Q: The target is an addiction module antidote protein from Pseudomonadota.

Target sequence: MAKVELIPFDPAEELDTPEGIAEFLAAAFETGDSAYIVHAIGVAAKAKGMTDIAEKTGLNRQSLYRAFSEKGNPQLDTVIKVLSAFGVDLSAKLHQPENHHDSHPA

Starting minibinder: SSKEKAKEYLEEEVAEFLAKIEKSDNPKKPALLLAVKTAGEFAEKKIENGDLNEKQFEKLLKAFEKMGERLLQ

Predicted starting complex, target first:
Amino acid sequence: MAKVELIPFDPAEELDTPEGIAEFLAAAFETGDSAYIVHAIGVAAKAKGMTDIAEKTGLNRQSLYRAFSEKGNPQLDTVIKVLSAFGVDLSAKLHQPENHHDSHPA
Amino acid sequence: SSKEKAKEYLEEEVAEFLAKIEKSDNPKKPALLLAVKTAGEFAEKKIENGDLNEKQFEKLLKAFEKMGERLLQ
Repeated sequence: MAKVELIPFDPAEELDTPEGIAEFLAAAFETGDSAYIVHAIGVAAKAKGMTDIAEKTGLNRQSLYRAFSEKGNPQLDTVIKVLSAFGVDLSAKLHQPENHHDSHPA
Repeated sequence: SSKEKAKEYLEEEVAEFLAKIEKSDNPKKPALLLAVKTAGEFAEKKIENGDLNEKQFEKLLKAFEKMGERLLQ
């Protein structure tokens, strides 16, 4: 890949199954970056169809677009509802503070 | 210039992860490729908008490295 090119199309093909969505979001969760995590959830929601997600969550479609937009900061309840609509659970993972086991300061 | 350095660093990290995923036999490869490309797109936009300082950018890159290592063992 010569450079980072935006690929804004065809996420629906890779995000059509709960397994695919779960792997995509798990990768996002690994970043620990809340803004990126929100963005990734929005990508998955758009791939599933915002109208369908709005119906499943009981949320307004415009509110979903706004919540998961570039500057969005959705409430946790909104995030959990959308994840549930994907068939994806929220869970916790032990944070590793830069792998002290490797004796490398982080 | 600092935006350009950040973009170069990002491009290197994205390319490295894409290459590692492409070489893997992970059956979830298409979703993982999308994850890396999506994260790269997000980070690039943040750099362009001036929404990331150097610390935030370095943190995001470390998160990508961690993600890549865990996905590829």

A: Every structure and every effect on binding described here is computed rather than measured.

Q: What does K46L do to the binder?

A: Lys46 has no lasting target contact. The variant is predicted to bind more weakly, so the starting design remains the incumbent. No reliable pose emerges to explain why.

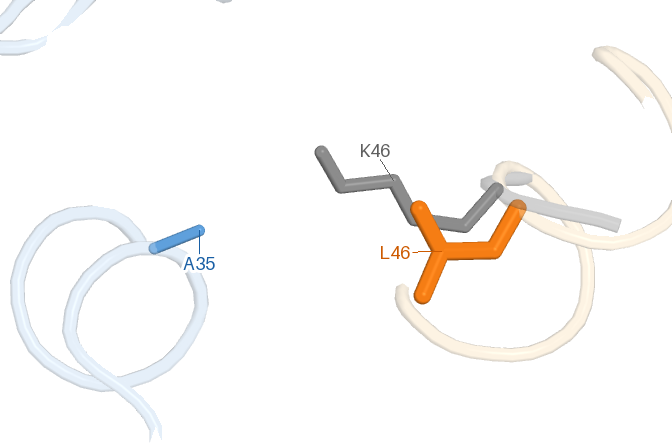
K46L near target Ala35, with the old side chain gray, the new one orange and target residues blue. Only one of the repeated predictions is pictured each time, with dashes for its possible hydrogen bonds; the description keeps to bonds found in a majority of the models.

Q: What about F42W/L60G/F64E?

A: Phe42 rests against target Ala35, Tyr36 and His39, Leu60 meets target Asp33, and Phe64 has no regular partner. Computed binding goes down sharply, with no dependable pose. Glycine in a helix and a charge replacing an aromatic ring may both destabilize the binder.

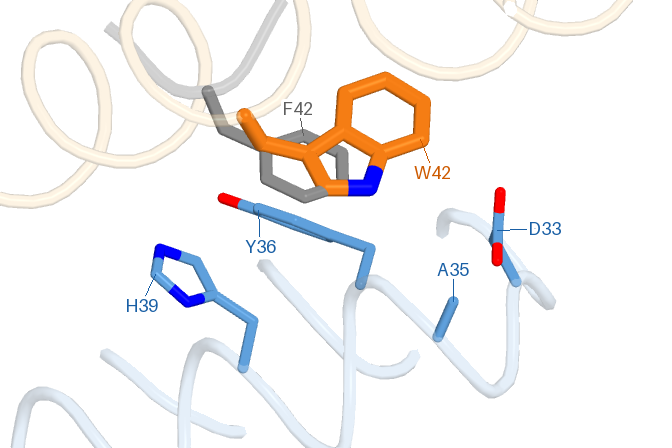
F42W with target Asp33, Ala35, Tyr36 and His39.

Q: And F42W/K66R?

A: Phe42 has those same partners, while Lys66 grazes target Glu30, His95 and Gln96. This pair is predicted to bind more tightly and becomes the incumbent. Both positions keep their neighbors, though the binder shifts and loses packing against target Val4 and Leu6. Tryptophan's broader ring may cover its patch better, but neither replacement is tested alone.

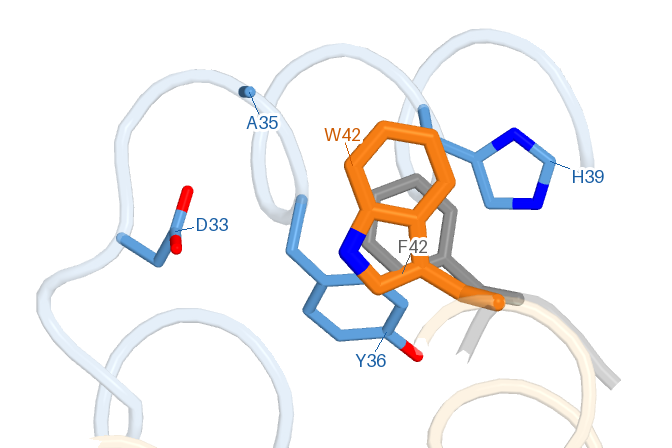
F42W beside target Ala35, Tyr36 and His39.

Q: How does E8R/K28L/P30K fare?

A: Glu8 makes no stable contact, loop residue Lys28 forms a salt bridge with target Glu23, and Pro30 touches target Glu14. Computed binding is essentially unchanged, and the incumbent stays. In a shifted pose, Leu28 lies against target Glu19 and Glu23, and Lys30 against target Glu14. New packing may offset the lost bridge.

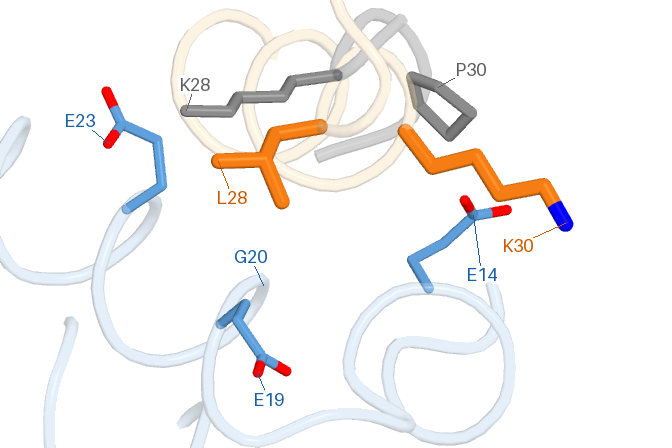
K28L/P30K with target Glu14, Glu19, Gly20 and Glu23.

Q: What happens with P30K/L34A?

A: Pro30 meets target Glu14, and Leu34, also in helix 2, meets target Pro11, Leu15 and Phe24. The pair is predicted to be tolerated, without gain, and is not kept. The pose moves, Lys30 bridges to target Asp16, and Ala34 contacts target Phe9, Leu15 and Phe24, suggesting that this hydrophobic patch accepts a small residue.

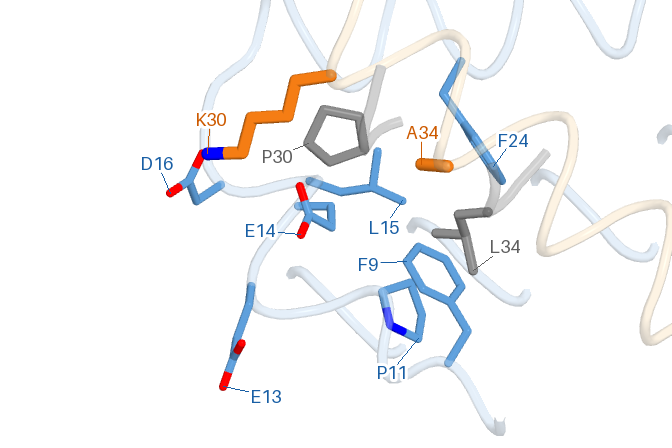
P30K/L34A with target Phe9, Glu14, Leu15, Asp16 and Phe24.

Q: And T38A/W42L/M67F?

A: Thr38 touches target Phe24 and Tyr36, Trp42 covers target Ala35, Tyr36 and His39, and Met67 meets target Ala27 and Glu30. The trial comes out far behind in the prediction and yields no trustworthy pose. Shrinking two central side chains plausibly removes important packing, though Phe67 could also fit poorly.

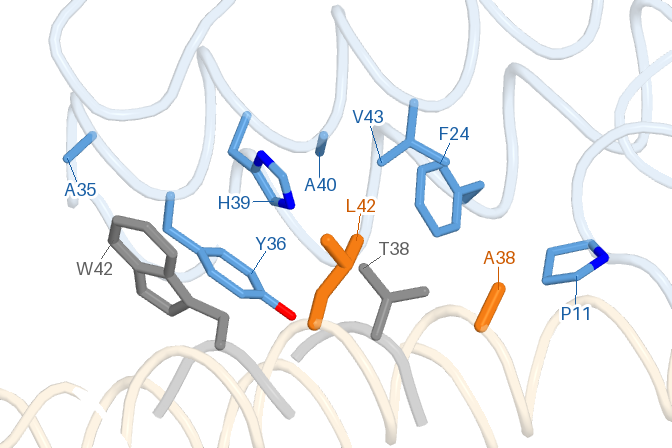
T38A/W42L with target Phe24, Ala35, Tyr36 and His39.

Q: What of K37Y/L60S/M67L?

A: Lys37 brushes target Val4, Leu60 now lacks a steady partner, and Met67 lies on target Ala27 and Glu30. Computed binding drops steeply. Leu67 keeps those neighbors, Ser60 skims target Asp33, and Tyr37 finds nothing lasting. The contacts do not explain the loss, although serine might weaken helix 3.

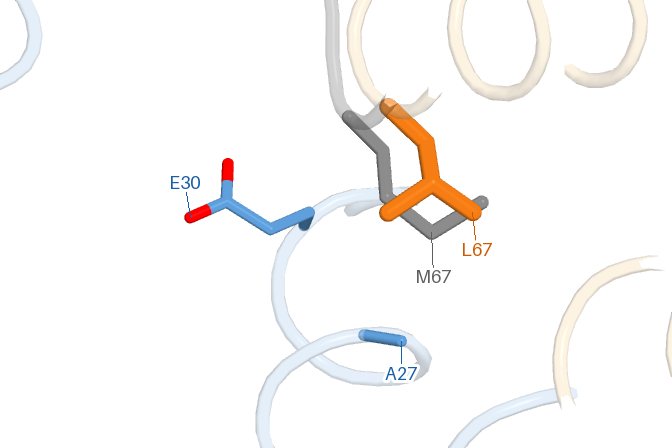
M67L with target Ala27 and Glu30.

Q: How about L34A/K37R/A63M?

A: Leu34 contacts target Pro11, Leu15 and Phe24, Lys37 grazes target Val4, and Ala63 touches target Thr31. The combination comes out ahead in the prediction and is carried forward. The binder resettles, with Ala34 against target Phe9, Glu14, Leu15 and Phe24, Arg37 on target Phe9, and Met63 across target Ala27 and Thr31. Binder Gln56 gains a hydrogen bond to target Asp33. Trimming one side chain while lengthening others may improve the fit.

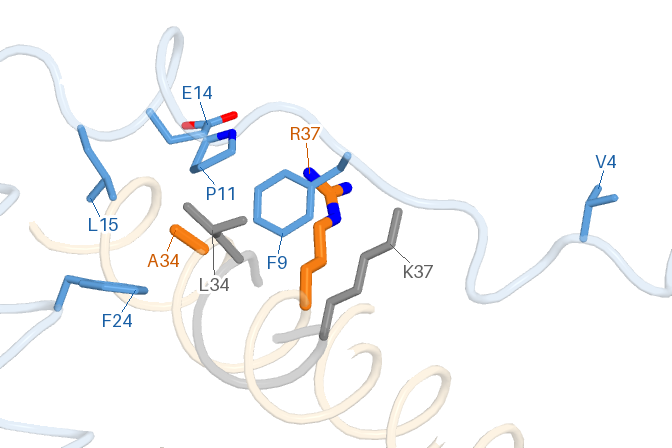
L34A/K37R with target Phe9, Glu14, Leu15 and Phe24.

Q: What does L60I do?

A: In the new incumbent, Leu60 rests on target Tyr36. The replacement is predicted to be advantageous and is kept. Ile60 has the same partner, so its differently branched shape probably suits that aromatic ring better.

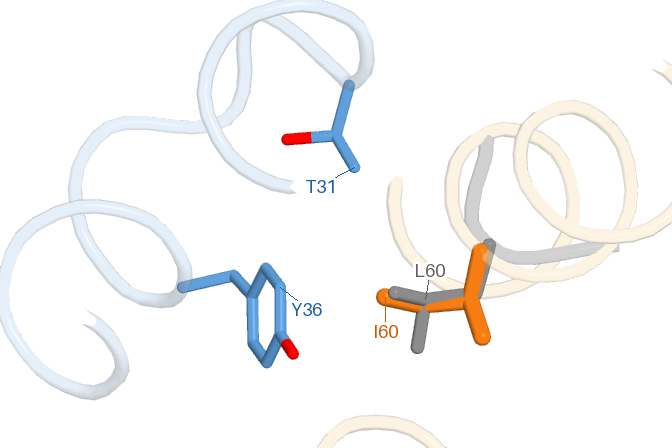
L60I with target Thr31 and Tyr36.

Q: And E11S?

A: Glu11, in helix 1, has no persistent target contact. Computed binding holds level, and the incumbent stands. Ser11 only brushes target Val4, which suggests a peripheral position.

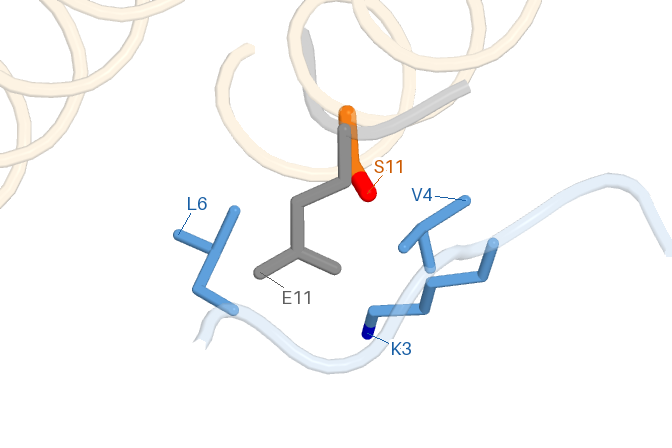
E11S with target Lys3, Val4 and Leu6.

Q: What follows from L10A/R37K?

A: Leu10 has no regular target partner, and Arg37 leans on target Phe9. The variant is predicted to bind much more weakly. Lys37 still reaches that ring, and binder Met63 adds target Tyr36, so the contacts leave the drop unexplained. Leu10 may support the binder's fold, or arginine's flat, charged end may matter.

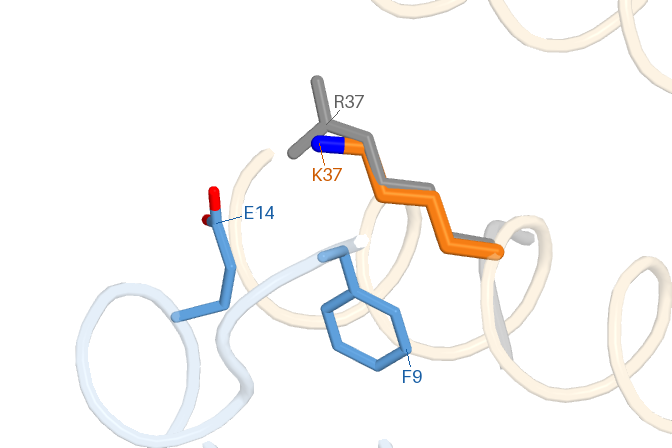
R37K with target Phe9 and Glu14.

Q: What about L33A/A35I/E41A?

A: All three touch the target lightly: Leu33 at its Glu14, Ala35 at its Phe24, Ala27 and Tyr36, and Glu41 at its Pro8 and Phe9. The set is predicted to be very damaging. Ile35 presses more fully on its neighbors, but neither new alanine holds a contact, and target Tyr36 loses its packing with binder Thr38 and its hydrogen bond to binder Ala39's backbone. Bulk at position 35 may pry that arrangement apart.

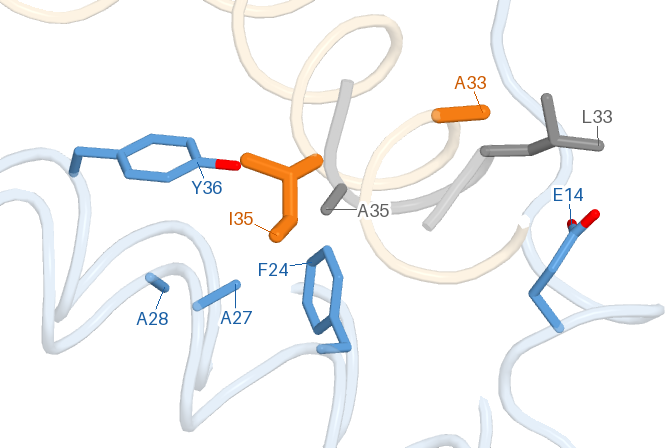
L33A/A35I with target Glu14, Phe24, Ala27 and Tyr36.

Q: And E11Q/A39I/E44L?

A: Ala39 sits against target Tyr36 and bonds to it through the backbone, while neither glutamate has a stable contact. Computed binding goes down. Ile39 keeps both interactions, and Gln11 and Leu44 add none, but helix 3 loses packing against target Thr31, Asp33 and Tyr36. The larger residue at 39 may push that helix away.

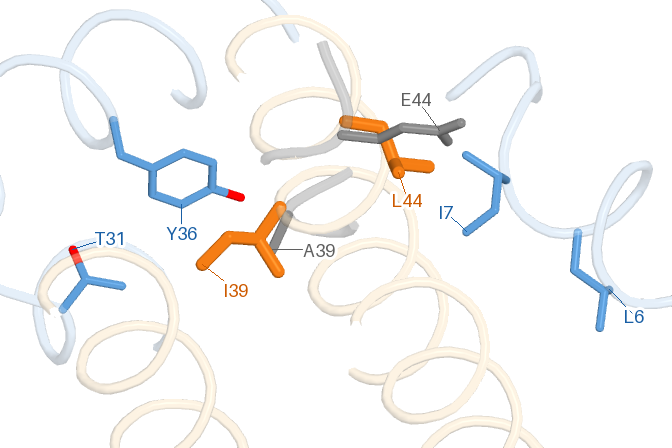
A39I/E44L with target Leu6, Ile7, Thr31 and Tyr36.

Q: How does L33F/A35S/K62R do?

A: Binder Leu33 and Ala35 make their light contacts, while Lys62 touches target Glu98 and hydrogen-bonds to target Asn99. The prediction is about even, so nothing is adopted. Phe33 and Ser35 remain glancing, and Arg62 exchanges the hydrogen bond for a salt bridge with target Glu98, perhaps an equal trade.

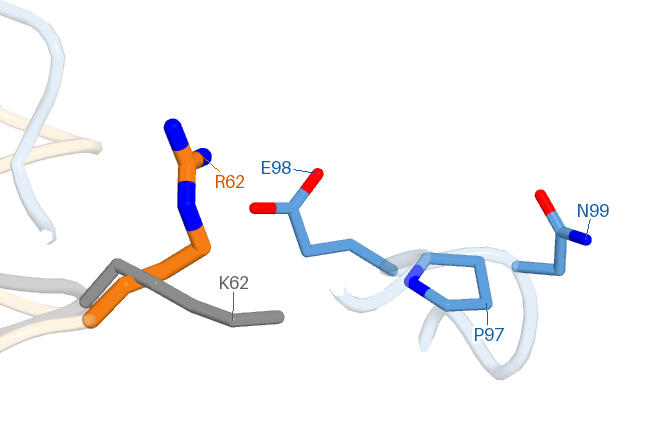
K62R with target Pro97, Glu98 and Asn99.

Q: What happens with K28L/P30K/K59G?

A: Lys28 bridges to target Glu23, Pro30 grazes target Glu14, and Lys59 lies on target Thr31 and Asp33. Computed binding goes up, making this the incumbent. Leu28 lies along target Glu19 and Glu23, Lys30 meets target Glu14 and bridges to target Asp16, and Gly59 skims target Glu30 and Thr31. K28L/P30K brings no gain in the earlier trial with E8R, so the difference could reflect K59G, the absence of E8R or the intervening replacements.

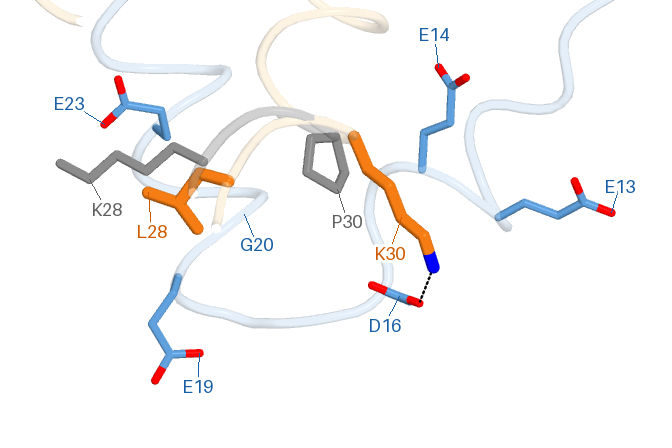
K28L/P30K with target Glu14, Asp16, Glu19 and Glu23.

Q: And E8R/N49K?

A: Neither Glu8 nor Asn49 steadily contacts the target here. Predicted binding hardly moves, and the incumbent remains. Arg8 finds no partner, while Lys49 forms a salt bridge with target Glu70, possibly too exposed to water to add much.

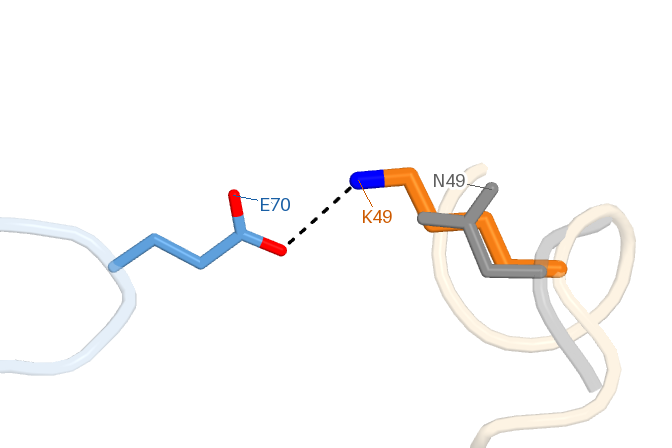
N49K with target Glu70.

Q: What about L28E/I60R?

A: Leu28 rests on target Glu19 and Glu23, and Ile60 on target Tyr36. This trial falls far behind in the prediction. In a shifted pose, Glu28 hydrogen-bonds to target Gly20's backbone but remains beside both glutamates. Arg60 leaves the tyrosine for a salt bridge with target Asp33, which loses its bond to binder Gln56. Charge repulsion and lost hydrophobic packing are both plausible causes.

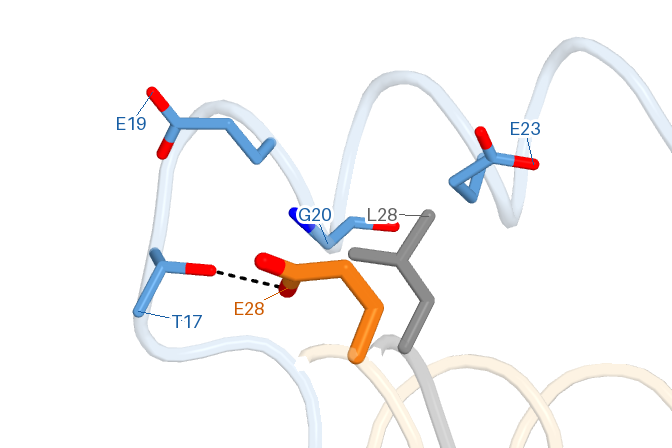
L28E with target Glu19, Gly20 and Glu23.

Q: And K30H?

A: Lys30 touches target Glu14 and pairs with target Asp16. Histidine is predicted to be tolerated but no better, so lysine stays. His30 packs against target Glu14 and hydrogen-bonds to it, which may compensate for the missing salt bridge.

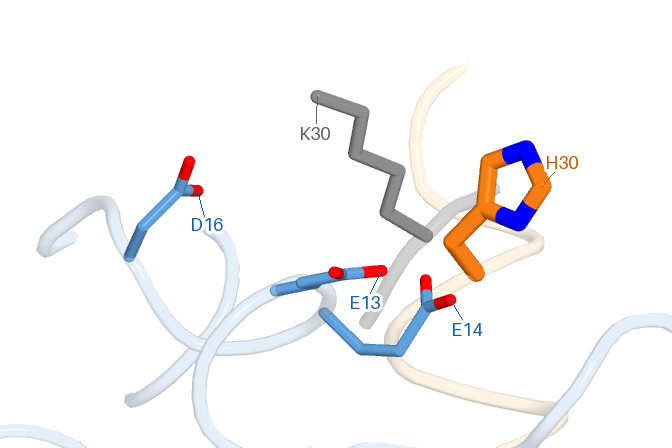
K30H with target Glu13, Glu14 and Asp16.

Q: Which design leads overall?

A: The one carrying K28L/P30K/L34A/K37R/F42W/K59G/L60I/A63M/K66R, which is predicted to bind far more tightly than the start, with a confidently modelled interface.

Final sequence: SSKEKAKEYLEEEVAEFLAKIEKSDNPLKKALLAAVRTAGEWAEKKIENGDLNEKQFEGILKMFERMGERLLQ

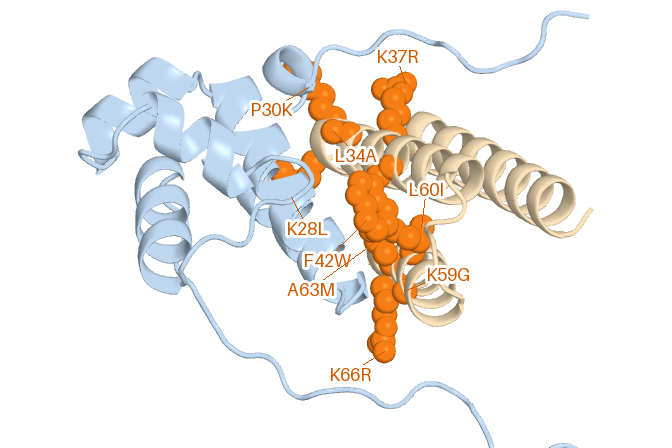
The final complex, with the target pale blue, the binder pale orange and side chains that differ from the start as orange spheres.

Q: What does this target want from a binder?

A: The predictions favor close packing around target Phe24 and Tyr36. On the binder, that means a large aromatic at 42, threonine at 38, isoleucine at 60, and small residues at 34, 35 and 39, with the backbone of 39 hydrogen-bonded to that tyrosine. Flexible methionines at 63 and 67 cover target Ala27 and Thr31, and binder Gln56 bonds to target Asp33.

The acidic rim mostly suits positive side chains. In the final model, binder Lys30, Arg37, Lys46, Arg66 and Arg70 pair with target Asp16, Glu14, Glu70, Glu30 and Glu23 respectively, although an added salt bridge does not guarantee a predicted gain, and leucine serves at 28.

The predictions disfavor leucine at binder position 46. Less certainly, because these replacements come in groups, they also argue against bulk at 35 or 39, smaller side chains at 10, 38 or 42, an acid at 28, and glycine or polar residues at 60.